Researcher: Which surface of the target does the binder cover?

Modeller: The target is a cold shock domain-containing protein from a Bdellovibrionales bacterium; cold shock domains typically bind single-stranded nucleic acids through an aromatic-rich face. The antibody sits over strand residues Lys7, Cys8, Tyr10, Tyr15, Phe17, Pro25 and Tyr27, with Arg57, Gly58 and Pro59 at one edge and Arg41 and Gln12 elsewhere. It is a greasy, aromatic patch with positive charge around it. No binding has been measured here: structures and effects alike are computed.

Researcher: These are the sequences, each chain numbered sequentially from its first residue.
Target: MALGRVKCFYSQQGYGFIEQNDGRPVYFHYTAWSEGGIPDRSIEGVDVDFDLLETSRGPEATNIRPLGRSGP
Starting antibody, heavy then light: VH: QVQLQQPGAELVRPGASVKLSCKASGYTSDEYFINWFKQRPDQGLEWIGRILPYIGETHYNQKFKDKAILTVDRSSSTAYMQLSSLTSEDSAVYYCTRGGDDDVDPGVPAYWGQGTSVTVSS VL: DVVMTQTPLSLPVSLGDQASISCRSSQTHLNSNGNTYVHWYLQKPGQSPKLLIYKDSNRASGVPDRFSGSGSGTDFTLKISRVEAEDLGVYFCSQETPTSNTFGGGTKLEIK

Computed backbone of the complex, before any changes:
Amino acid sequence: MALGRVKCFYSQQGYGFIEQNDGRPVYFHYTAWSEGGIPDRSIEGVDVDFDLLETSRGPEATNIRPLGRSGP
Amino acid sequence: QVQLQQPGAELVRPGASVKLSCKASGYTSDEYFINWFKQRPDQGLEWIGRILPYIGETHYNQKFKDKAILTVDRSSSTAYMQLSSLTSEDSAVYYCTRGGDDDVDPGVPAYWGQGTSVTVSS
Amino acid sequence: DVVMTQTPLSLPVSLGDQASISCRSSQTHLNSNGNTYVHWYLQKPGQSPKLLIYKDSNRASGVPDRFSGSGSGTDFTLKISRVEAEDLGVYFCSQETPTSNTFGGGTKLEIK
């Protein structure tokens, strides 16, 4: 499980990038966003945790969860 | 430290093709867009298209979709633009750009190569 | 297609003057969730363009605070509060999306 912040999201294309703690961007497809529905650009700047999947193209974020979504 | 190295000049004949290179250095990620622009004397900048090296996805200005092909060799950190069926209208300076860091989004043309001057000479 | 219309085409100034450059977009879909994807560049003679202002009003690293960007809807402005010799050149506005990247025609800032 890795930590990051949504850097940008391109809603028409359906993908975005998470900036990790070391400043490196990590690609994600919108289907990796764990909350229901298709996200929009309002997710930019949201702190997240996610699973970092090594693919043939490189690292990719999956199972992306906004931090603090598990409430009391 | 981010540098985009382009050859300074290319002299080509009408009807030929040319493959312009853009070698990236000073960073380690393929998750920045590479954009290409055309600039002719006394004219503004025209966007040709862009490529996201991580997934190979391209988007072209409709004007250039039959003129330009964008590719990338991730192992050498080099982006390419092939221009085909060259005419005098293709004589221009061609720039590659990389997206920005930090608050500047990966899609914003933030780092510019020095440009390649292409001359199509009959 | 988005068209960026820039005025004036040429802006002669004396050093120390204020300068103001206008850019109008043909489309109003430049605002989104707190971000406006309109940028400003300076191209000095013999050089490639350099990013000055990104996302309407944010100065790029190393850009002096005498440069400011502002705007809303379709109308955008770059202001230089006190022109210096290193500010001379051609200024471009642009808009940027994943599928579109359009520059204005440029404004030449020059000594009168």
The first mutation is heavy Gly100 to Ser, in the third heavy loop. Gly100 has no steady target contact. Is binding predicted to be better after it, or not?

Modeller: Better, yes, by prediction, so Ser100 is carried forward. Ser100 touches nothing steadily either, but the whole pose shifts. Heavy Glu31 gains a salt bridge with target Lys7, while heavy Asp102 moves away from the like charge of target Glu19. Any benefit is probably indirect, through that better charge pairing.

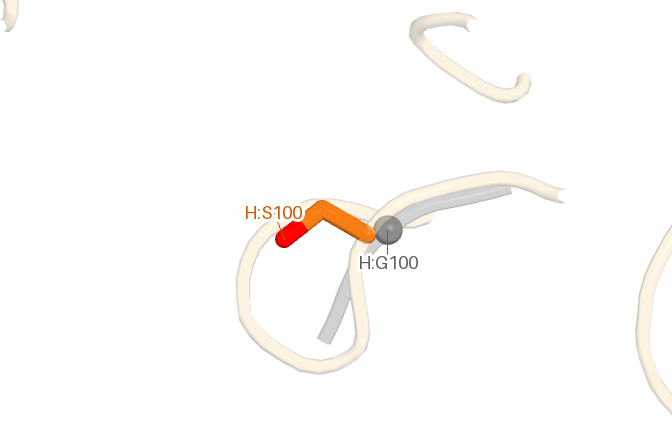
Heavy Gly100 to Ser, with the old side chain gray and the new one orange; target residues would be blue, but none is close enough to be drawn. The close-ups each come from a single predicted structure, whose polar contacts are dashed; the text follows the consensus of the predictions, so the two can differ.

Researcher: Next, a triple mutant: heavy Thr28 to Ser, Leu52 to Ile and Tyr54 to Asp. Thr28 has no steady contact. Leu52 lies against target Tyr15 and Phe17. Tyr54 covers Phe17, Tyr27, Arg57 and Gly58, and its side chain hydrogen-bonds to the backbone of Gly58 and Pro59. Does the binder bind the target better with these?

Modeller: No, far worse, as modelled; the running best stays. The mutant has no reliably predicted placement, so its new contacts can't be read. Swapping a broad aromatic ring for a small charged group at 54 is a plausible cause, but the three mutations came together and can't be separated.

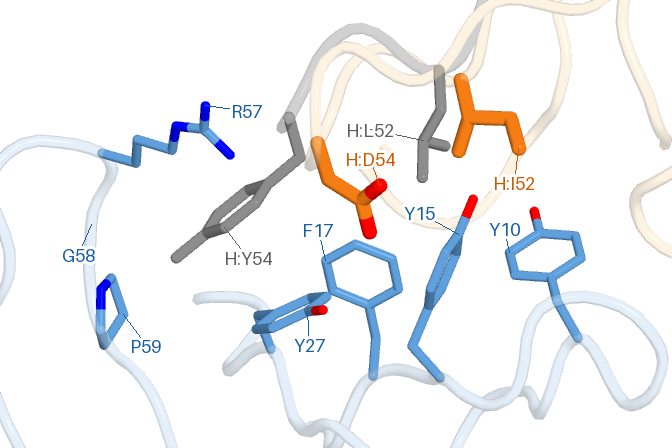
Heavy Tyr54 to Asp and Leu52 to Ile, near target Tyr15, Phe17, Tyr27, Arg57, Gly58 and Pro59.

Researcher: Now heavy Phe33 to Gly, in the first heavy loop. Phe33 stacks against target Tyr10. After that, is the binder expected to bind more or less avidly?

Modeller: Much less avidly, it seems from the prediction, and Phe33 stays. The mutant's placement is again unreliable. Glycine has no side chain to fill the space beside Tyr10, which probably leaves a hole in the aromatic contact.

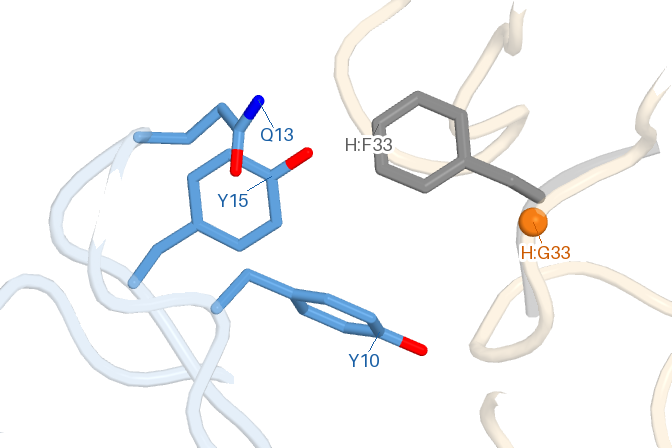
Heavy Phe33 to Gly, near target Tyr10, Gln13 and Tyr15.

Researcher: Heavy Leu52 to Met, in the second heavy loop. Leu52 still rests on target Tyr15 and Phe17. Is predicted binding better, or not?

Modeller: Not better; computed binding is about unchanged, and Leu52 is kept. Met52 holds both contacts and reaches Tyr10 as well. Both side chains are flexible and hydrophobic, so the patch probably accepts either.

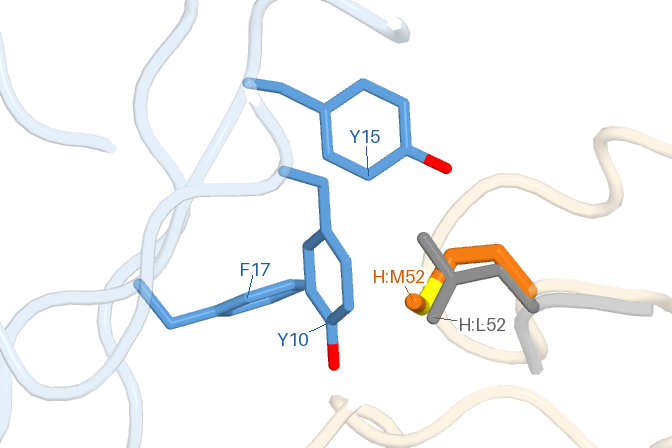
Heavy Leu52 to Met, near target Tyr10, Tyr15 and Phe17.

Researcher: Heavy Glu31 to Ile, in the first heavy loop. Glu31 has its salt bridge with target Lys7, a hydrogen bond from its backbone to Tyr10, and contact with Phe17 and Pro25. Does the binder bind better with Ile?

Modeller: Yes, better, according to the model, and Ile31 joins the running best. The salt bridge goes, but the backbone hydrogen bond stays, and Ile31 nestles against Lys7, Cys8, Phe17 and Pro25. A hydrophobic side chain probably suits this greasy spot more than a charged one.

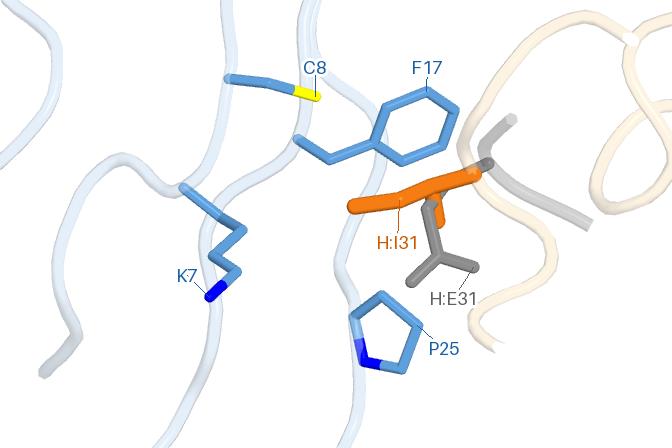
Heavy Glu31 to Ile, near target Lys7, Cys8, Phe17 and Pro25.

Researcher: Heavy Tyr54 to Trp. In this background Tyr54 touches target Phe17 and Pro25, with a side-chain hydrogen bond to the Pro25 backbone. More or less avid binding?

Modeller: More avid, it seems from the prediction, and Trp54 is carried forward. It loses that hydrogen bond but spreads across Phe17, Pro25, Tyr27, Arg57, Gly58 and Pro59. The larger aromatic surface likely accounts for the gain.

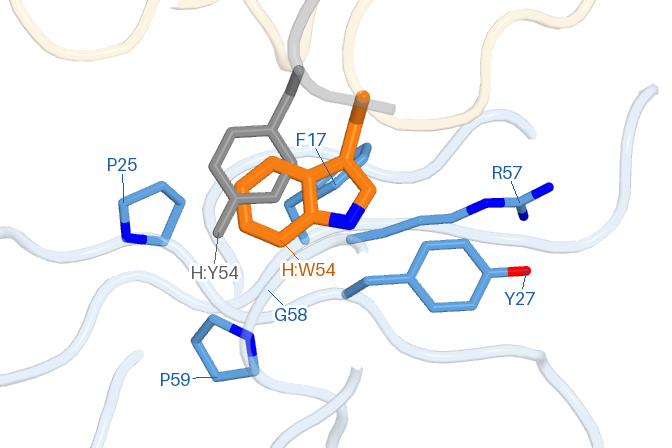
Heavy Tyr54 to Trp, near target Phe17, Pro25, Tyr27, Arg57, Gly58 and Pro59.

Researcher: Over to the light chain: Ser32 to Ile, in its first loop. Ser32 has no steady target contact. Is binding predicted to be better after this mutation?

Modeller: Not better; about unchanged, so Ser32 stays. Ile32 finds no steady contact either. Some heavy-chain contacts drop out, including an Asp101 salt bridge with target Lys7, yet the prediction hardly moves; the contacts don't explain why.

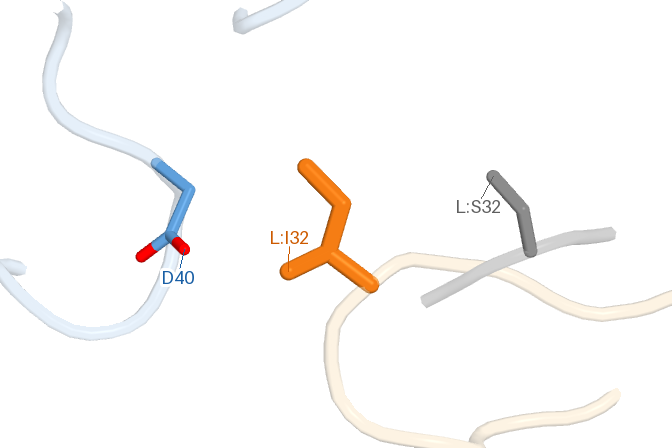
Light Ser32 to Ile, with target Asp40 drawn.

Researcher: Another triple mutant: heavy Gly99 to Asp, light Asn35 to Lys and light Pro98 to Thr. Only Pro98 has a steady contact, with target Gln12. Does the binder bind better with all three?

Modeller: Yes, better, in the model, and all three are carried forward. Thr98 keeps the Gln12 contact, while Asp99 and Lys35 touch nothing steadily. Elsewhere, heavy Asp103 gains a salt bridge with target Arg41 and heavy Val104 settles on Cys8 and Tyr10, though heavy Asp101 and Asp105 lose their salt bridges. Nothing shows which mutation matters.

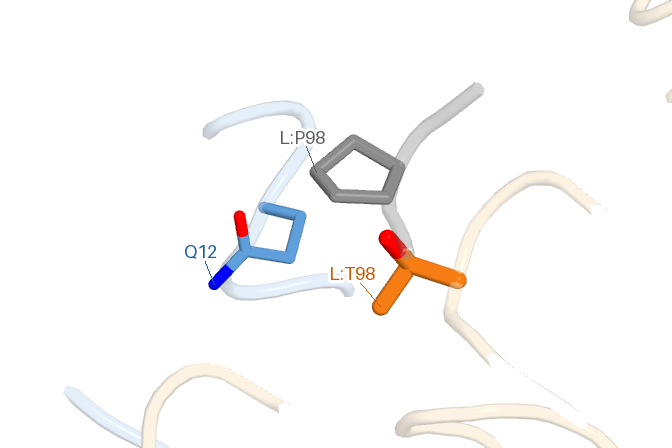
Light Pro98 to Thr, near target Gln12.

Researcher: Back to heavy position 31, with Ile31 to Thr. Ile31 now contacts target Phe17 and Pro25 and keeps its backbone hydrogen bond to Tyr10. More or less avid?

Modeller: Far less avid, by prediction; Ile31 stays. The mutant's placement is unreliable, so the contacts can't be compared. Threonine is also branched but more polar, which probably suits the Phe17 and Pro25 surface poorly.

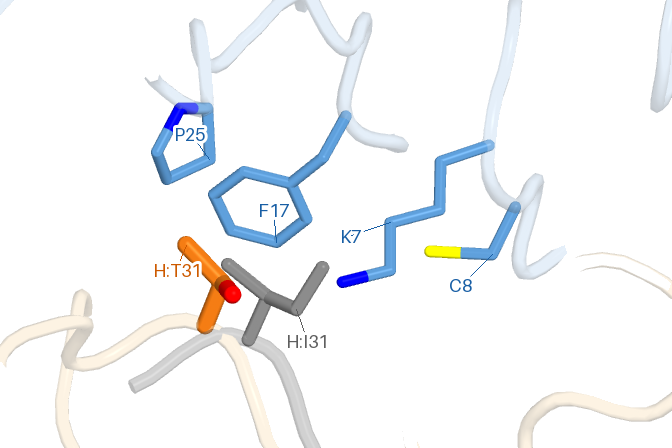
Heavy Ile31 to Thr, near target Lys7, Cys8, Phe17 and Pro25.

Researcher: Light Ser32 to Asn. In the current background Ser32 hydrogen-bonds to target Gln12. Is predicted binding better, or not?

Modeller: Not better; the computed result is about the same, and Ser32 is kept. Asn32 retains the hydrogen bond and adds some contact with Gln12. Both are small and polar, so the swap probably changes little.

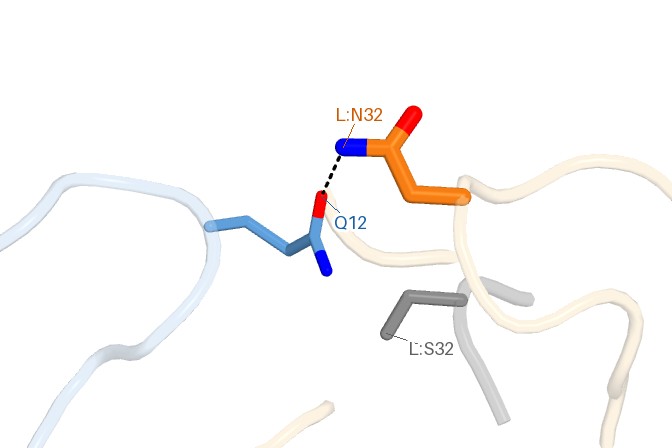
Light Ser32 to Asn, near target Gln12.

Researcher: Heavy Ile31 to Phe, then. Ile31 has the same contacts with target Tyr10, Phe17 and Pro25. Does the binder bind better with a ring there?

Modeller: No, far worse, as predicted; Ile31 remains. Phe31 leans on Pro25, Tyr27 and Pro59, losing Phe17 and the backbone hydrogen bond to Tyr10. Heavy Leu52, Trp54 and Ile55 each lose a contact too. The ring is probably too bulky for this spot.

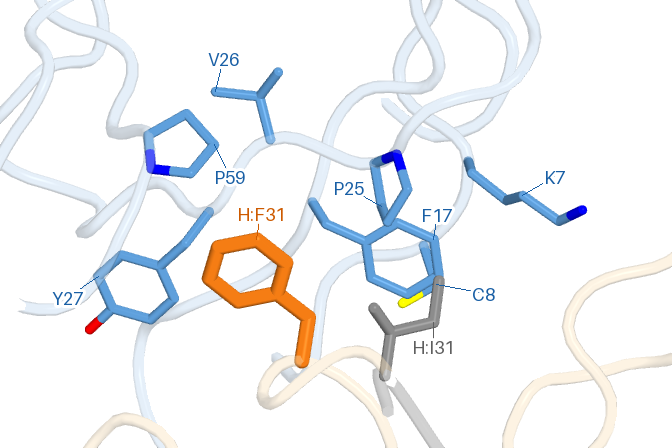
Heavy Ile31 to Phe, near target Phe17, Pro25, Tyr27 and Pro59.

Researcher: Three together: heavy Tyr32 to His, heavy Trp54 to Tyr and light Ser32 to Ile. Tyr32 only grazes target Lys7, Cys8 and Tyr10. Trp54 has its broad contact from Phe17 to Pro59, and light Ser32 its hydrogen bond to Gln12. More or less avid?

Modeller: Far less avid, it seems from the model, so none is kept. Tyr54 loses Pro25 and Pro59 packing but gains a side-chain hydrogen bond to the Pro59 backbone. His32 grazes only Tyr10, and light Ile32 rests on Gln12. The smaller ring at 54 may contribute, but the blame can't be divided.

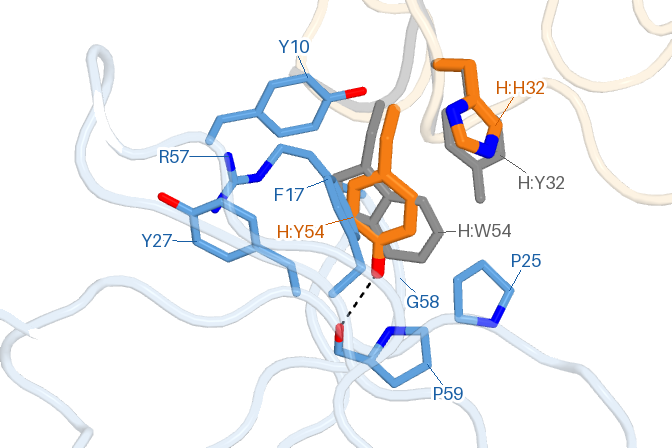
Heavy Trp54 to Tyr and Tyr32 to His, near target Tyr10, Phe17, Pro25, Tyr27, Arg57, Gly58 and Pro59.

Researcher: Heavy Asp103 to Tyr, in the third heavy loop. Asp103 has the salt bridge with target Arg41. Is binding predicted to be better without it?

Modeller: Not better; about unchanged in the prediction, and Asp103 stays. Tyr103 lies against Arg41 instead, and heavy Asp105 picks up contacts with Tyr10 and Ser11. An aromatic ring can also sit favorably beside a positive charge, which may offset the lost salt bridge.

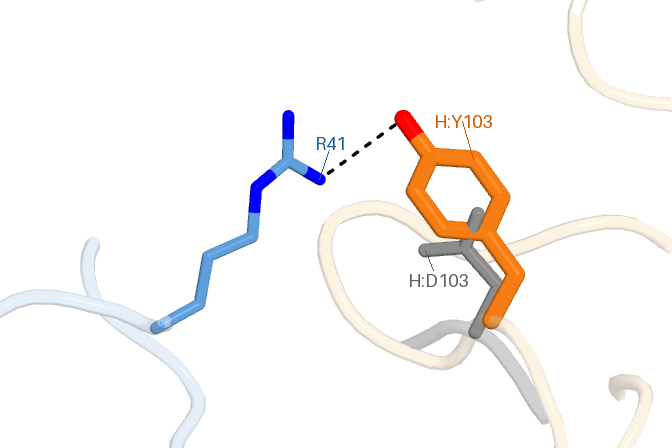
Heavy Asp103 to Tyr, near target Arg41.

Researcher: Heavy Ile55 to Leu, in the second heavy loop. Ile55 touches target Tyr15, Tyr27 and Arg57. Does the binder bind better with Leu?

Modeller: No, about the same by computation, and Ile55 stays. Leu55 keeps both tyrosines and loses only Arg57. The hydrophobic contact with the tyrosines is probably what counts here.

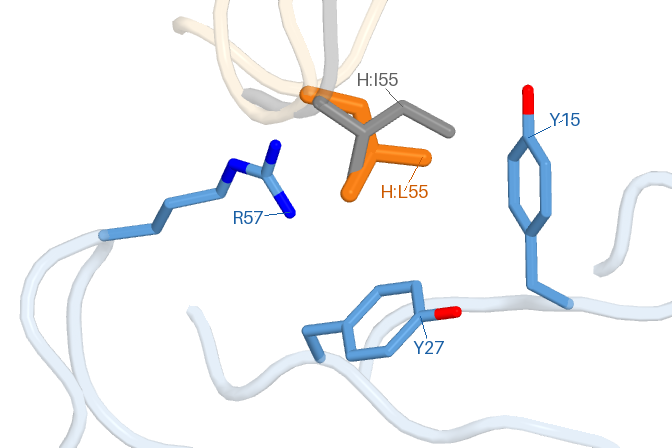
Heavy Ile55 to Leu, near target Tyr15, Tyr27 and Arg57.

Researcher: Heavy Phe33 to Leu. Phe33 still lies on target Tyr10. More or less avid binding?

Modeller: Far less avid, it seems from the prediction; Phe33 stays. Leu33 still meets Tyr10, but the pose shifts, and heavy Glu57 loses its hydrogen bond to Tyr15, as Asp103 does its salt bridge with Arg41. Leucine is greasy but not aromatic, so it probably can't replace the ring.

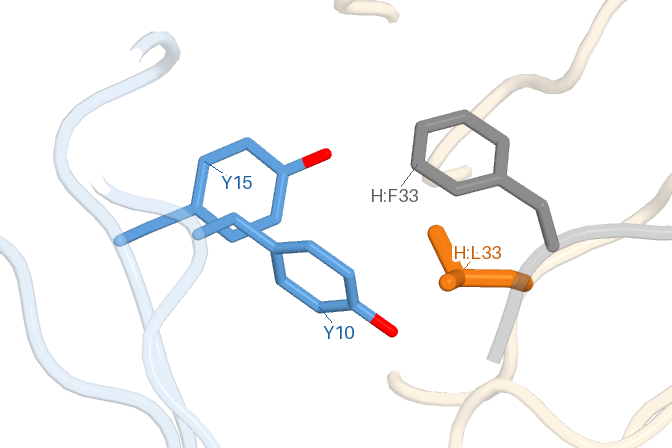
Heavy Phe33 to Leu, near target Tyr10 and Tyr15.

Researcher: Heavy Ile55 to Glu, which puts a negative charge near target Arg57. Ile55 touches Tyr15, Tyr27 and Arg57. Is predicted binding better, or not?

Modeller: Not. It's far worse in the model, and Ile55 is kept. Glu55 does form a salt bridge with Arg57, but it leaves both tyrosines. The pose shifts, and heavy Trp54 and Arg74 lose contacts with Arg57. One salt bridge probably doesn't repay burying a charge among aromatic rings.

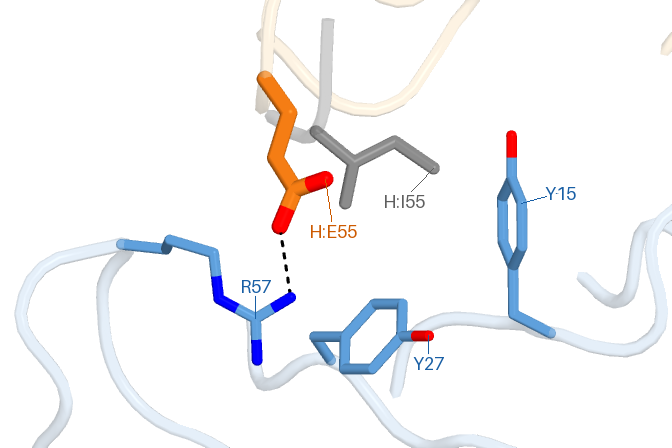
Heavy Ile55 to Glu, near target Tyr15, Tyr27 and Arg57.

Researcher: Heavy Ile55 to Val, with those same three contacts at stake. Does the binder bind better?

Modeller: No, about the same, as predicted; Ile55 stays. Val55 keeps Tyr15 and Tyr27 and gives up Arg57, just as Leu55 does. A somewhat smaller hydrophobic side chain apparently still serves.

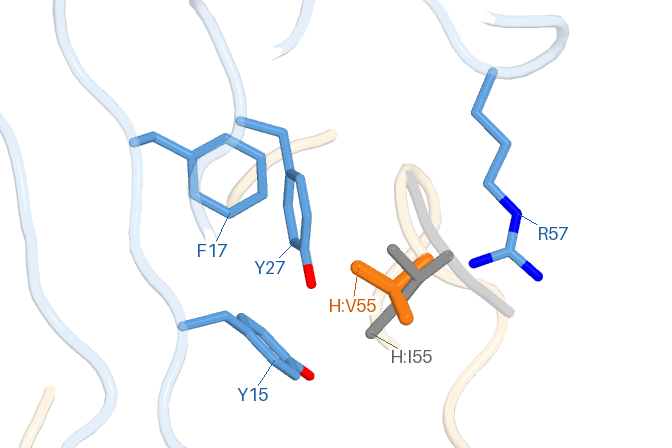
Heavy Ile55 to Val, near target Tyr15, Phe17, Tyr27 and Arg57.

Researcher: Heavy Tyr32 to Phe, heavy Phe33 to Leu and light Ser32 to Thr, together. Tyr32 grazes target Lys7, Cys8 and Tyr10, Phe33 lies on Tyr10, and light Ser32 hydrogen-bonds to Gln12. More or less avid?

Modeller: Far less avid, by prediction, and none is carried forward. Leu33 still meets Tyr10, but the pose shifts, Trp54 loses Arg57 and Gly58, and light Thr32 loses Gln12. Phe33 to Leu alone is already predicted to be far worse, so it may explain much of this; the other two remain unresolved.

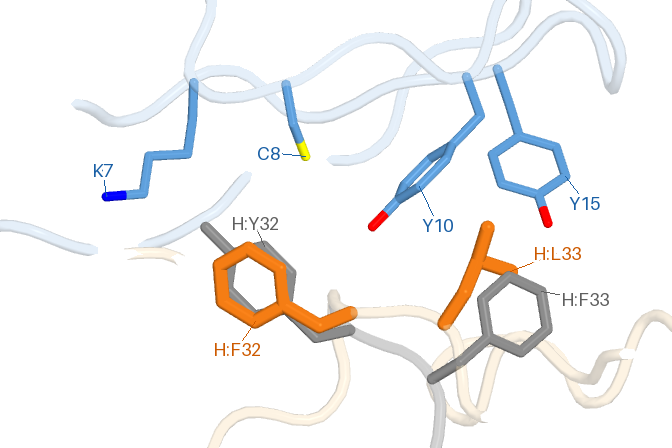
Heavy Phe33 to Leu and Tyr32 to Phe, near target Lys7, Cys8, Tyr10 and Tyr15.

Researcher: Which design ends up as the overall best?

Modeller: The one carrying heavy Ile31, Trp54, Asp99 and Ser100 with light Lys35 and Thr98. It is predicted to bind far better than the start.
Final antibody, heavy then light: VH: QVQLQQPGAELVRPGASVKLSCKASGYTSDIYFINWFKQRPDQGLEWIGRILPWIGETHYNQKFKDKAILTVDRSSSTAYMQLSSLTSEDSAVYYCTRDSDDDVDPGVPAYWGQGTSVTVSS VL: DVVMTQTPLSLPVSLGDQASISCRSSQTHLNSNGKTYVHWYLQKPGQSPKLLIYKDSNRASGVPDRFSGSGSGTDFTLKISRVEAEDLGVYFCSQETTTSNTFGGGTKLEIK

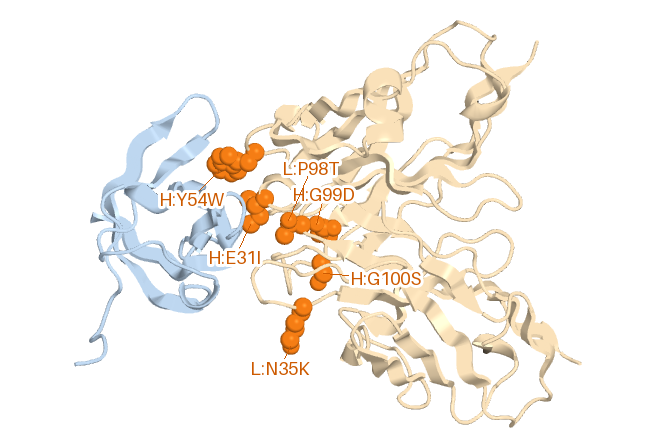
The whole final complex, target pale blue and antibody pale orange, with the side chains that differ from the start as orange spheres.

Researcher: So what does this target want from a binder?

Modeller: The predictions favor a hydrophobic and aromatic core from the first two heavy loops. Position 33 wants Phe against Tyr10; neither Gly nor Leu substitutes. Position 31 wants Ile beside Phe17 and Pro25: Glu is weaker, and Thr and Phe are far worse. Position 54 favors Trp, with its wide reach over Phe17 to Pro59; Tyr is weaker, and Asp appears only in a failed triple mutant.

Position 55 needs a hydrophobic side chain on Tyr15 and Tyr27. Ile, Leu and Val are about equal, while Glu is to be avoided, even with Arg57 nearby. Position 52 accepts Leu or Met; Ile there is untested alone.

Around that core there is more freedom. Heavy 103 can meet Arg41 with either Asp or Tyr, and light 32 tolerates Ser, Asn or, in an earlier background, Ile. Heavy Ser100 helps without touching the target, and the shares of heavy Asp99, light Lys35 and light Thr98 remain unknown. Above all, the predictions advise against trading core hydrophobic contact for charge or polarity, or assuming that any greasy side chain will do.